The starting design was a nanobody that sat against a cytosolic protein from Bacillales, or possibly one domain of it, through its CDR2 and CDR3 loops.

Target sequence: MYINMYDQQEETVTRFVGFVGNHRWDLAITQTQHFYGKCLVINIQSGRSAILNKEDLEEDKRHILAAQFGLTDEEETDELAEFLLGNLPQ

Starting nanobody: QVQLQESGGGSVQPGGSLTLSCAASGYTFSDYVMGWFRQAPGKENEGVAAIFQTGKVTTYADSVKGRFTISRDNAKDTVYLRMNSLKPEDTAIYYCASWGYDADRGIYKQYWGQGTQVTVSS

Backbone model:
């Protein structure tokens, strides 16, 4: 038997931001009502994405963030996390 | 109102050291990237160092790597720039800056201090 879990349409604001710290990042950040107040964050260069809020960026969860974005370097993961801490609403 | 107040500038001989401080008020300091920029006479403003919100990630201009150290104390709403092995080419007005994205309002915010002079000469 087939049923939809959801099928919704939403007009969203997507912010495209490129920044250079120790690494170069090209990100898309979409605010949406669909994911429990979290944002869809896409690394444009890698094509990897995650559904994130500020709680997901805490030190003890950064290993999860690294896996989501295919990052093996702790310094690179911290740079993404620290940037997102200043760029997500919640 | 947001205020960024630099201090610690002055004159020093080549090879000397100075530490700049920047005290912030009027906003949630820990939510913002902090940094130092400088402008020498007749030159464009250049980035010197930046430090992300928790202090774990720092970046430096190539010209100051290994000589300058940026740090922040979020309990005191203060950012520091420790400058060692100073050279005449480090002579400039140094500006504290704060920037971040206010996602609740959808706007980018940027704040600047008034600047402090650093002079490196014999």
């Amino acid at each position: 038997m087939y049923i939809n879990m959801y099928d919704q349409q939403e007009e969203t604001v997507t912010r495209f931001v490129g920044f250079v710290g120790n690494h170069r990042w090209d990100l898309a950040i979409t605010q949406t009502q669909h994911f429990y107040g979290k944002c869809l964050v896409i690394n444009i260069q890698s094509g990897r994405s995650a559904i994130l809020n500020k709680e997901d960026l805490e030190e003890d969860k950064r290993h999860i963030l690294a896996a989501q974005f295919g990052l093996t370097d702790e310094e690179e993961t911290d740079e993404l996390a620290e940037f997102l801490l200043g760029n997500l609403p919640q | 109102q947001v205020q960024l107040q630099e201090s610690g500038g002055g004159s020093v001989q080549p090879g000397g050291s100075l530490t700049l401080s920047c005290a912030a008020s009027g906003y949630t300091f820990s939510d913002y990237v902090m940094g130092w920029f400088r402008q020498a006479p007749g030159k464009e403003n250049e980035g010197v160092a930046a430090i992300f919100q928790t202090g774990k990630v720092t970046t430096y201009a190539d010209s100051v790597k290994g000589r300058f150290t940026i740090s922040r104390d979020n309990a005191k709403d203060t950012v520091y720039l420790r400058m060692n092995s100073l050279k005449p080419e480090d002579t400039a007005i140094y500006y504290c800056a704060s920037w971040g994205y206010d996602a609740d309002r959808g706007i980018y915010k940027q704040y600047w201090g008034q600047g402090t002079q650093v002079t490196v000469s014999s």

In CDR2, with residues numbered sequentially along each chain, F52, T54 and V57 lay along a target helix bearing D78, E79, E82 and F83. The nanobody's K56 formed salt bridges with the target's E59, E74 and D78, while its T58 and T59 met a target loop at N22 and G21. In CDR3, Y101 rested on the target's R15 and N87, and A103 on P89. All structures and effects on binding were computed from modelled interfaces, not measured. Each design was made from, and compared with, the best one so far, called the template.

The model indicated that V57I/D104N weakened the interface. The nanobody's V57 had rested on the target's D78, E79 and E82, while D104 only grazed P89. Both substitutions were conservative, but the variant could not be placed reliably, and the old contacts offered no explanation.

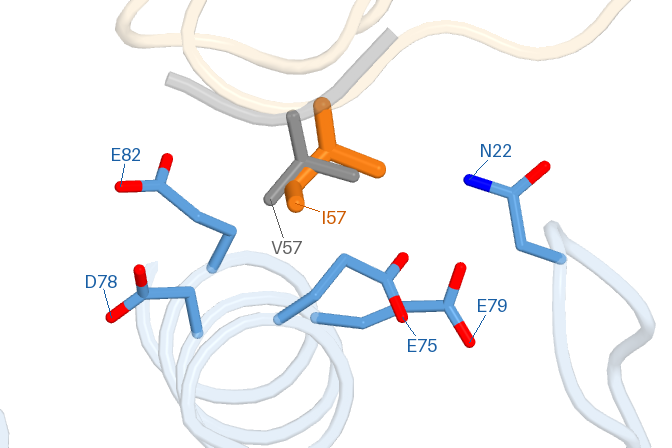
V57I is shown near target N22, E75, D78, E79 and E82, with the old side chain gray, the new one orange and target residues blue. Here and below, any dashes link polar atoms that lie close in one sampled model; only those that persist from model to model count as bonds in the text.

With T58S/T59Q, predicted binding suffered. In CDR2, T58 had made a backbone hydrogen bond to the target's N22, and T59 had lain against G21. Replacing both branched threonines may have loosened this stretch, although no dependable pose emerged to show it.

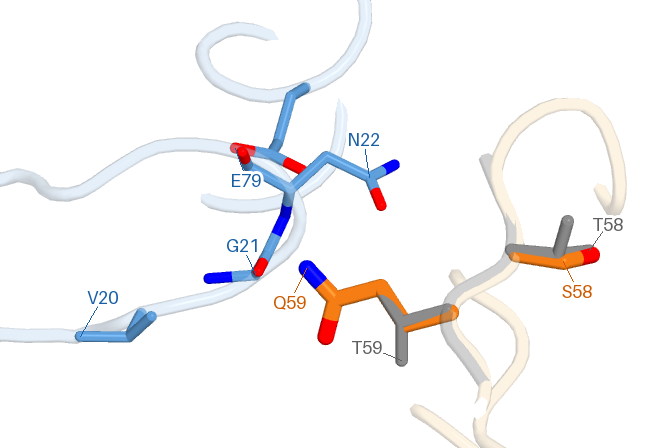
T58S/T59Q is laid onto the template's pose beside target V20, G21, N22 and E79.

Y101K/A103P seemed, by computation, to diminish affinity. Lysine put a positive charge where the nanobody's tyrosine had met the target's R15, and proline constrained the CDR3 backbone where alanine had touched P89. Either could have hurt, and the binding mode was left uncertain.

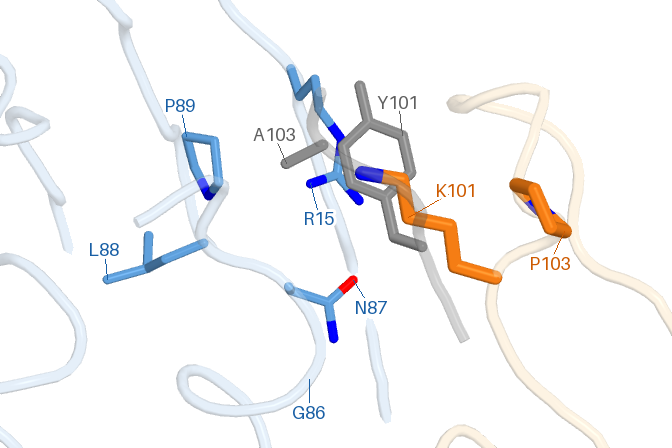
Y101K/A103P is shown with target R15, G86, N87, L88 and P89.

The Y101K/D104N variant was predicted to be a worse binder than the template, and it had no trustworthy pose. Y101K thus lost with a different partner too, hinting that a flexible cation was a poor replacement for a ring beside the target's R15.

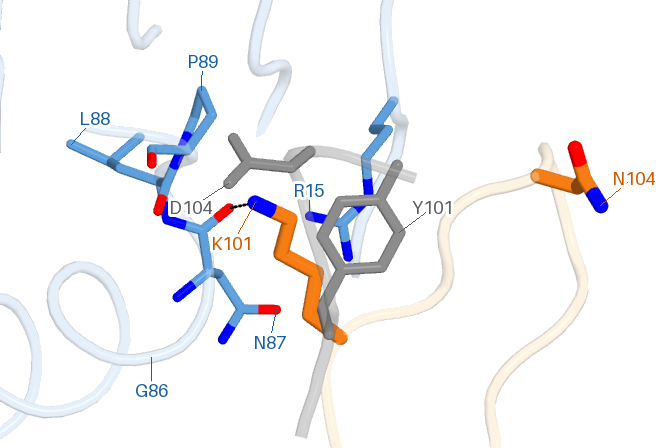
Y101K/D104N is shown with target R15, G86, N87, L88 and P89.

Against the target, K56R/T59D performed worse than the template in the model. Arginine kept the charge of the nanobody's K56 but changed its shape among the target's E59, E74 and D78. Aspartate brought a negative charge to the contact with G21, on an already acidic face. Without a settled pose, neither could be singled out.

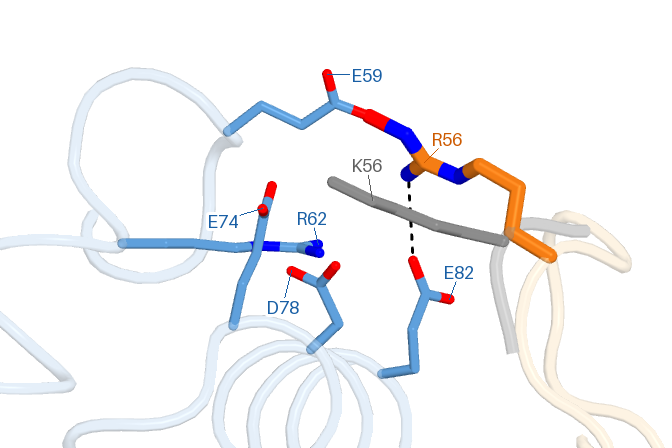
K56R is shown among target E59, R62, E74, D78 and E82.

According to the model, F52D/Y101F weakened the interface, and the placement became unreliable. The nanobody's F52 had packed against the target's E82 and F83, so aspartate would have traded a ring for a charge repelled by E82. That seemed the harsher change, though the loss of the Y101 hydroxyl may also have counted.

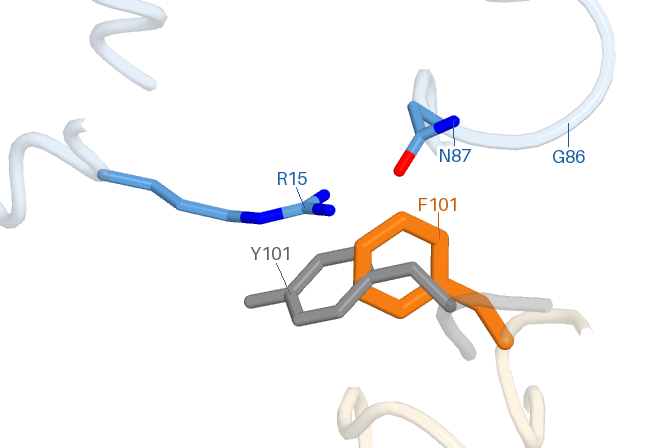
Y101F is laid onto the template's pose near target R15, G86 and N87.

For F52N/A103M, computed binding suffered, with no clear docking arrangement. Asparagine avoided a negative charge but still removed the nanobody's ring from the target's F83. Methionine, meanwhile, needed more room beside P89 than alanine had.

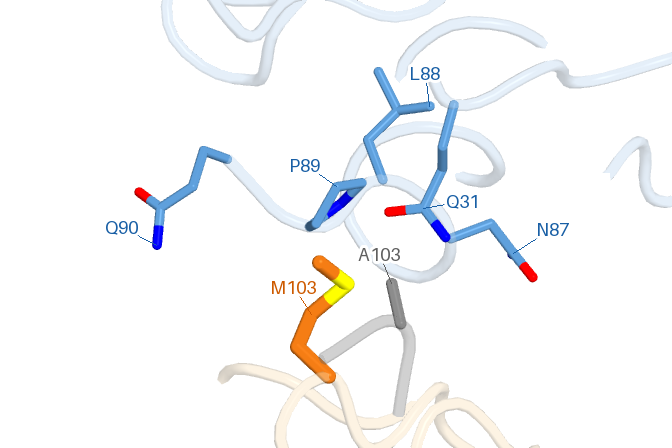
A103M is laid onto the template's pose near target Q31, N87, L88, P89 and Q90.

V57R/Y101Q appeared to lower the predicted affinity. Arginine might have complemented the target's D78, E79 and E82, but it replaced a compact side chain that had fitted against them, while glutamine removed the ring from R15. The variant found no convincing pose, and the starting design remained the template.

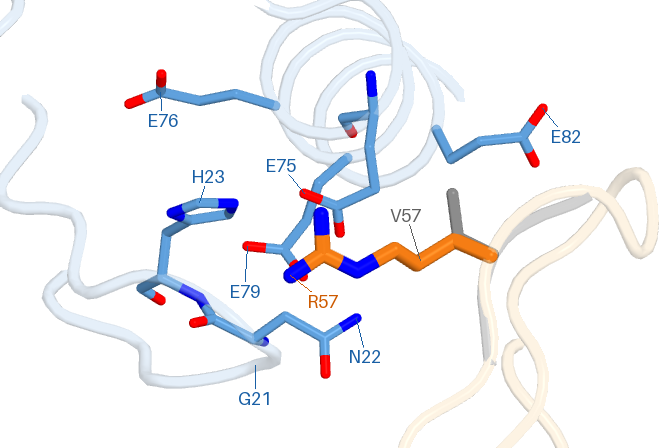
V57R is laid onto the template's pose near target G21, N22, H23, E75, E76, E79 and E82.

The T59I/D104N variant was predicted to be a far better binder, and it became the template. The nanobody's I59 lay against the target's G21 as threonine had, N104 still only brushed P89, and T54 lost its backbone hydrogen bond to E82. These contacts did not explain the gain. A larger nonpolar side chain may have covered the exposed glycine backbone better, and D104N had already appeared in losing designs, but neither substitution was tested alone.

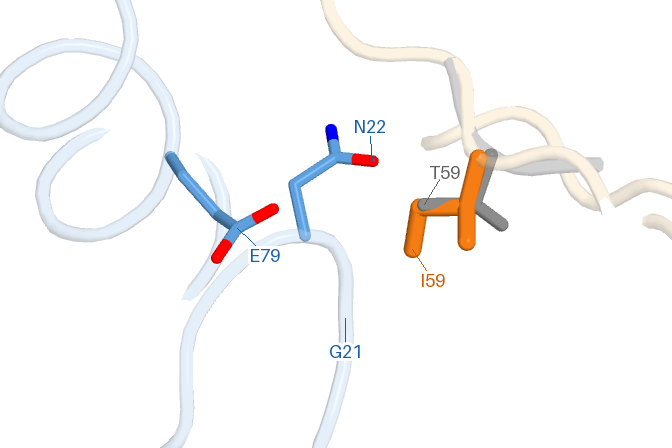
T59I is shown beside target G21, N22 and E79.

Y101R/N104H performed worse than this template in the prediction. The nanobody's R101 still touched the target's R15, but it brought like charges together and no longer reached N87. H104 made no lasting contact, and A103 came away from L88 and P89, suggesting that CDR3 had loosened its hold.

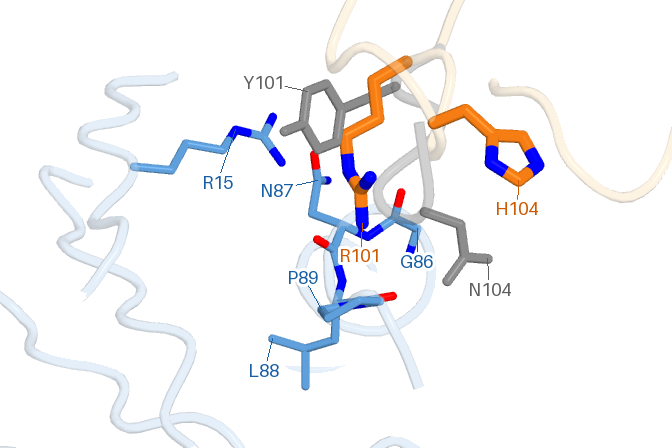
Y101R/N104H is shown with target R15, G86, N87, L88 and P89.

The model found that T58I/Y101R greatly weakened the interface, leaving no credible pose. Arginine again risked repulsion from the target's R15, and isoleucine replaced the small polar residue that had bonded to N22. The steeper fall suggested an added cost at position 58, though the designs also differed at 104.

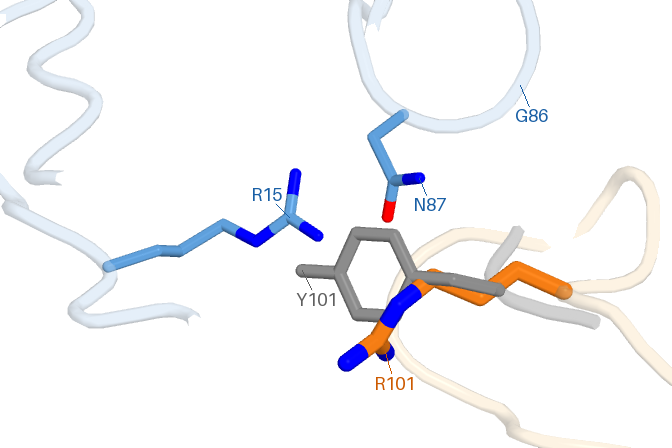
Y101R is shown near target R15, G86 and N87.

With F52L/Y108A, modelled binding suffered. The nanobody's L52 kept contact with the target's E82 but lost F83, and position 108 had no persistent target contact before or after. T54 regained its backbone bond to E82, while A103 lost L88. Leucine was probably too small to stand in for the ring, although Y108 could have helped shape CDR3.

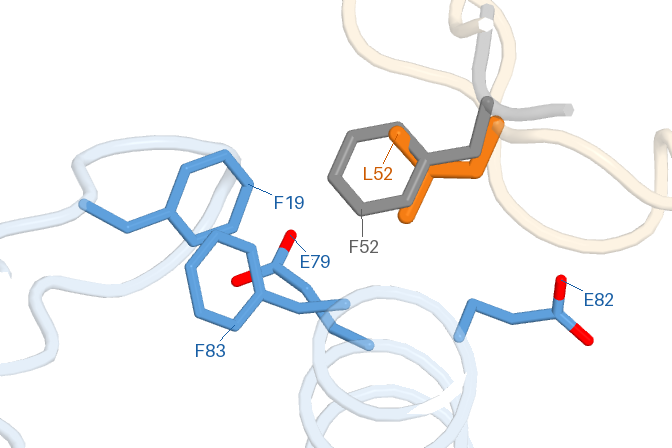
F52L is shown with target F19, E79, E82 and F83.

T58N/Y101W seemed to reduce affinity in the computation. The nanobody's N58 preserved the backbone bond to the target's N22, and W101 still rested on R15 and N87. Only the contact between A103 and L88 disappeared. The larger ring may have nudged CDR3, but the contacts explained little.

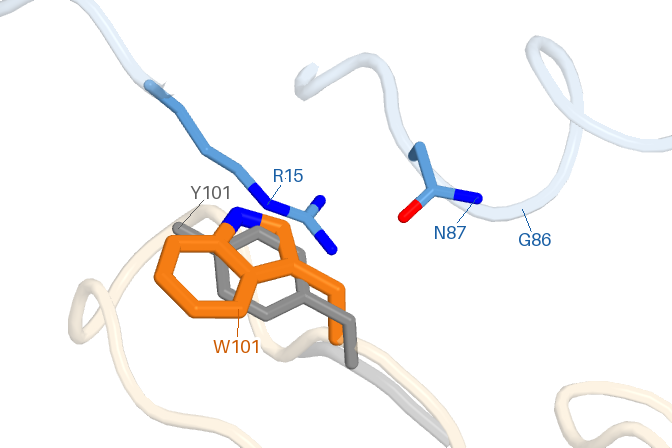
Y101W is shown near target R15, G86 and N87.

The T54R/V57I variant was predicted to bind far better than the template, and it took its place. The nanobody's T54 had hydrogen-bonded to and rested on the target's E82. R54 formed salt bridges with both E59 and E82 and extended the packing to L85, which apparently outweighed its closeness to the positive R62. I57 touched the same residues as valine had. K56 gave up its contacts with D78 and its packing on E59, keeping the E59 salt bridge and settling against E82.

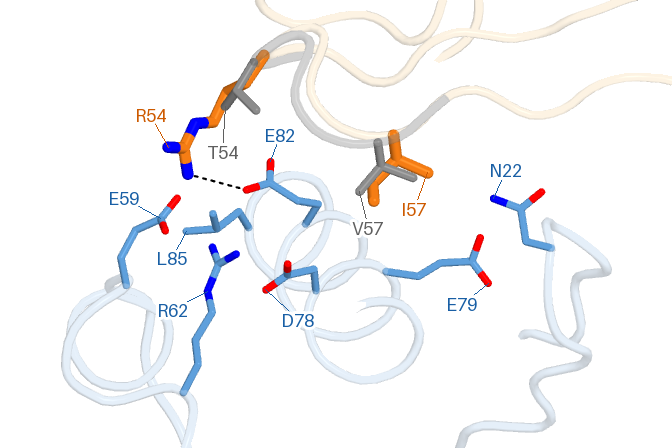
T54R/V57I is shown with target N22, E59, R62, D78, E79, E82 and L85.

I59S/N104W performed far worse than the new template in the model, and its position on the target was unresolved. Serine withdrew the nanobody's nonpolar cover from the target's G21, while tryptophan added considerable bulk where N104 now packed against P89. The loss fitted a preference for isoleucine at 59, but crowding at 104 could also have caused it.

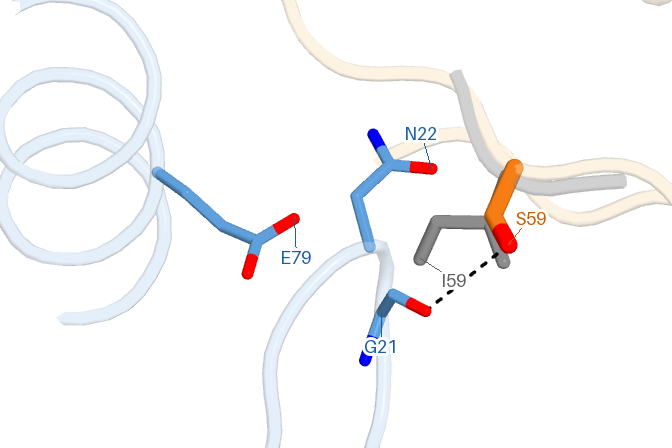
I59S is shown beside target G21, N22 and E79.

The model indicated that I57V/I107E left the interface about as strong, and the template was kept. The nanobody's V57 lost the target's D78 but retained E79 and E82, and position 107 made no stable target contact in either form. Unless the two changes offset each other, the extra carbon at 57 mattered little, pointing to R54 as the main source of the earlier gain.

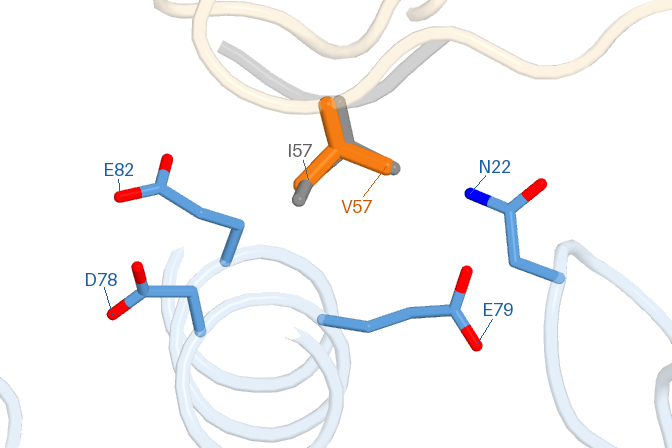
I57V is shown near target N22, D78, E79 and E82.

The best design overall was T54R/V57I/T59I/D104N, predicted to bind far better than the starting nanobody and modelled with a confident interface. In its CDR3, Y101 rested on the target's R15, N104 touched P89, and A103 packed against L88 and P89 while making a backbone hydrogen bond to Q31.

Final nanobody: QVQLQESGGGSVQPGGSLTLSCAASGYTFSDYVMGWFRQAPGKENEGVAAIFQRGKITIYADSVKGRFTISRDNAKDTVYLRMNSLKPEDTAIYYCASWGYDANRGIYKQYWGQGTQVTVSS

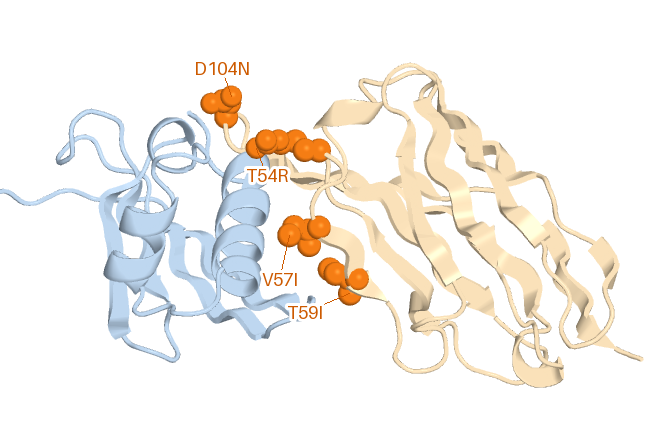
The final complex is shown with the target pale blue, the nanobody pale orange and the side chains that differ from the start as orange spheres.

For this target, the predictions favored a CDR2 that combined positive charge with close packing. That meant arginine at 54 and lysine at 56 facing the target's E59 and E82, phenylalanine at 52 against F83, and valine or isoleucine at 57 along the acidic helix. Threonine at 58 beside N22 and isoleucine at 59 over G21 completed the loop. In CDR3, they favored tyrosine at 101 against R15, with small residues, alanine at 103 and asparagine at 104, near P89. They disfavored designs that removed the ring at 52, put a positive charge at 101, made 59 more polar or added bulk at 103 or 104. Because every substitution was tested in a pair, these preferences remained inferences about the individual positions.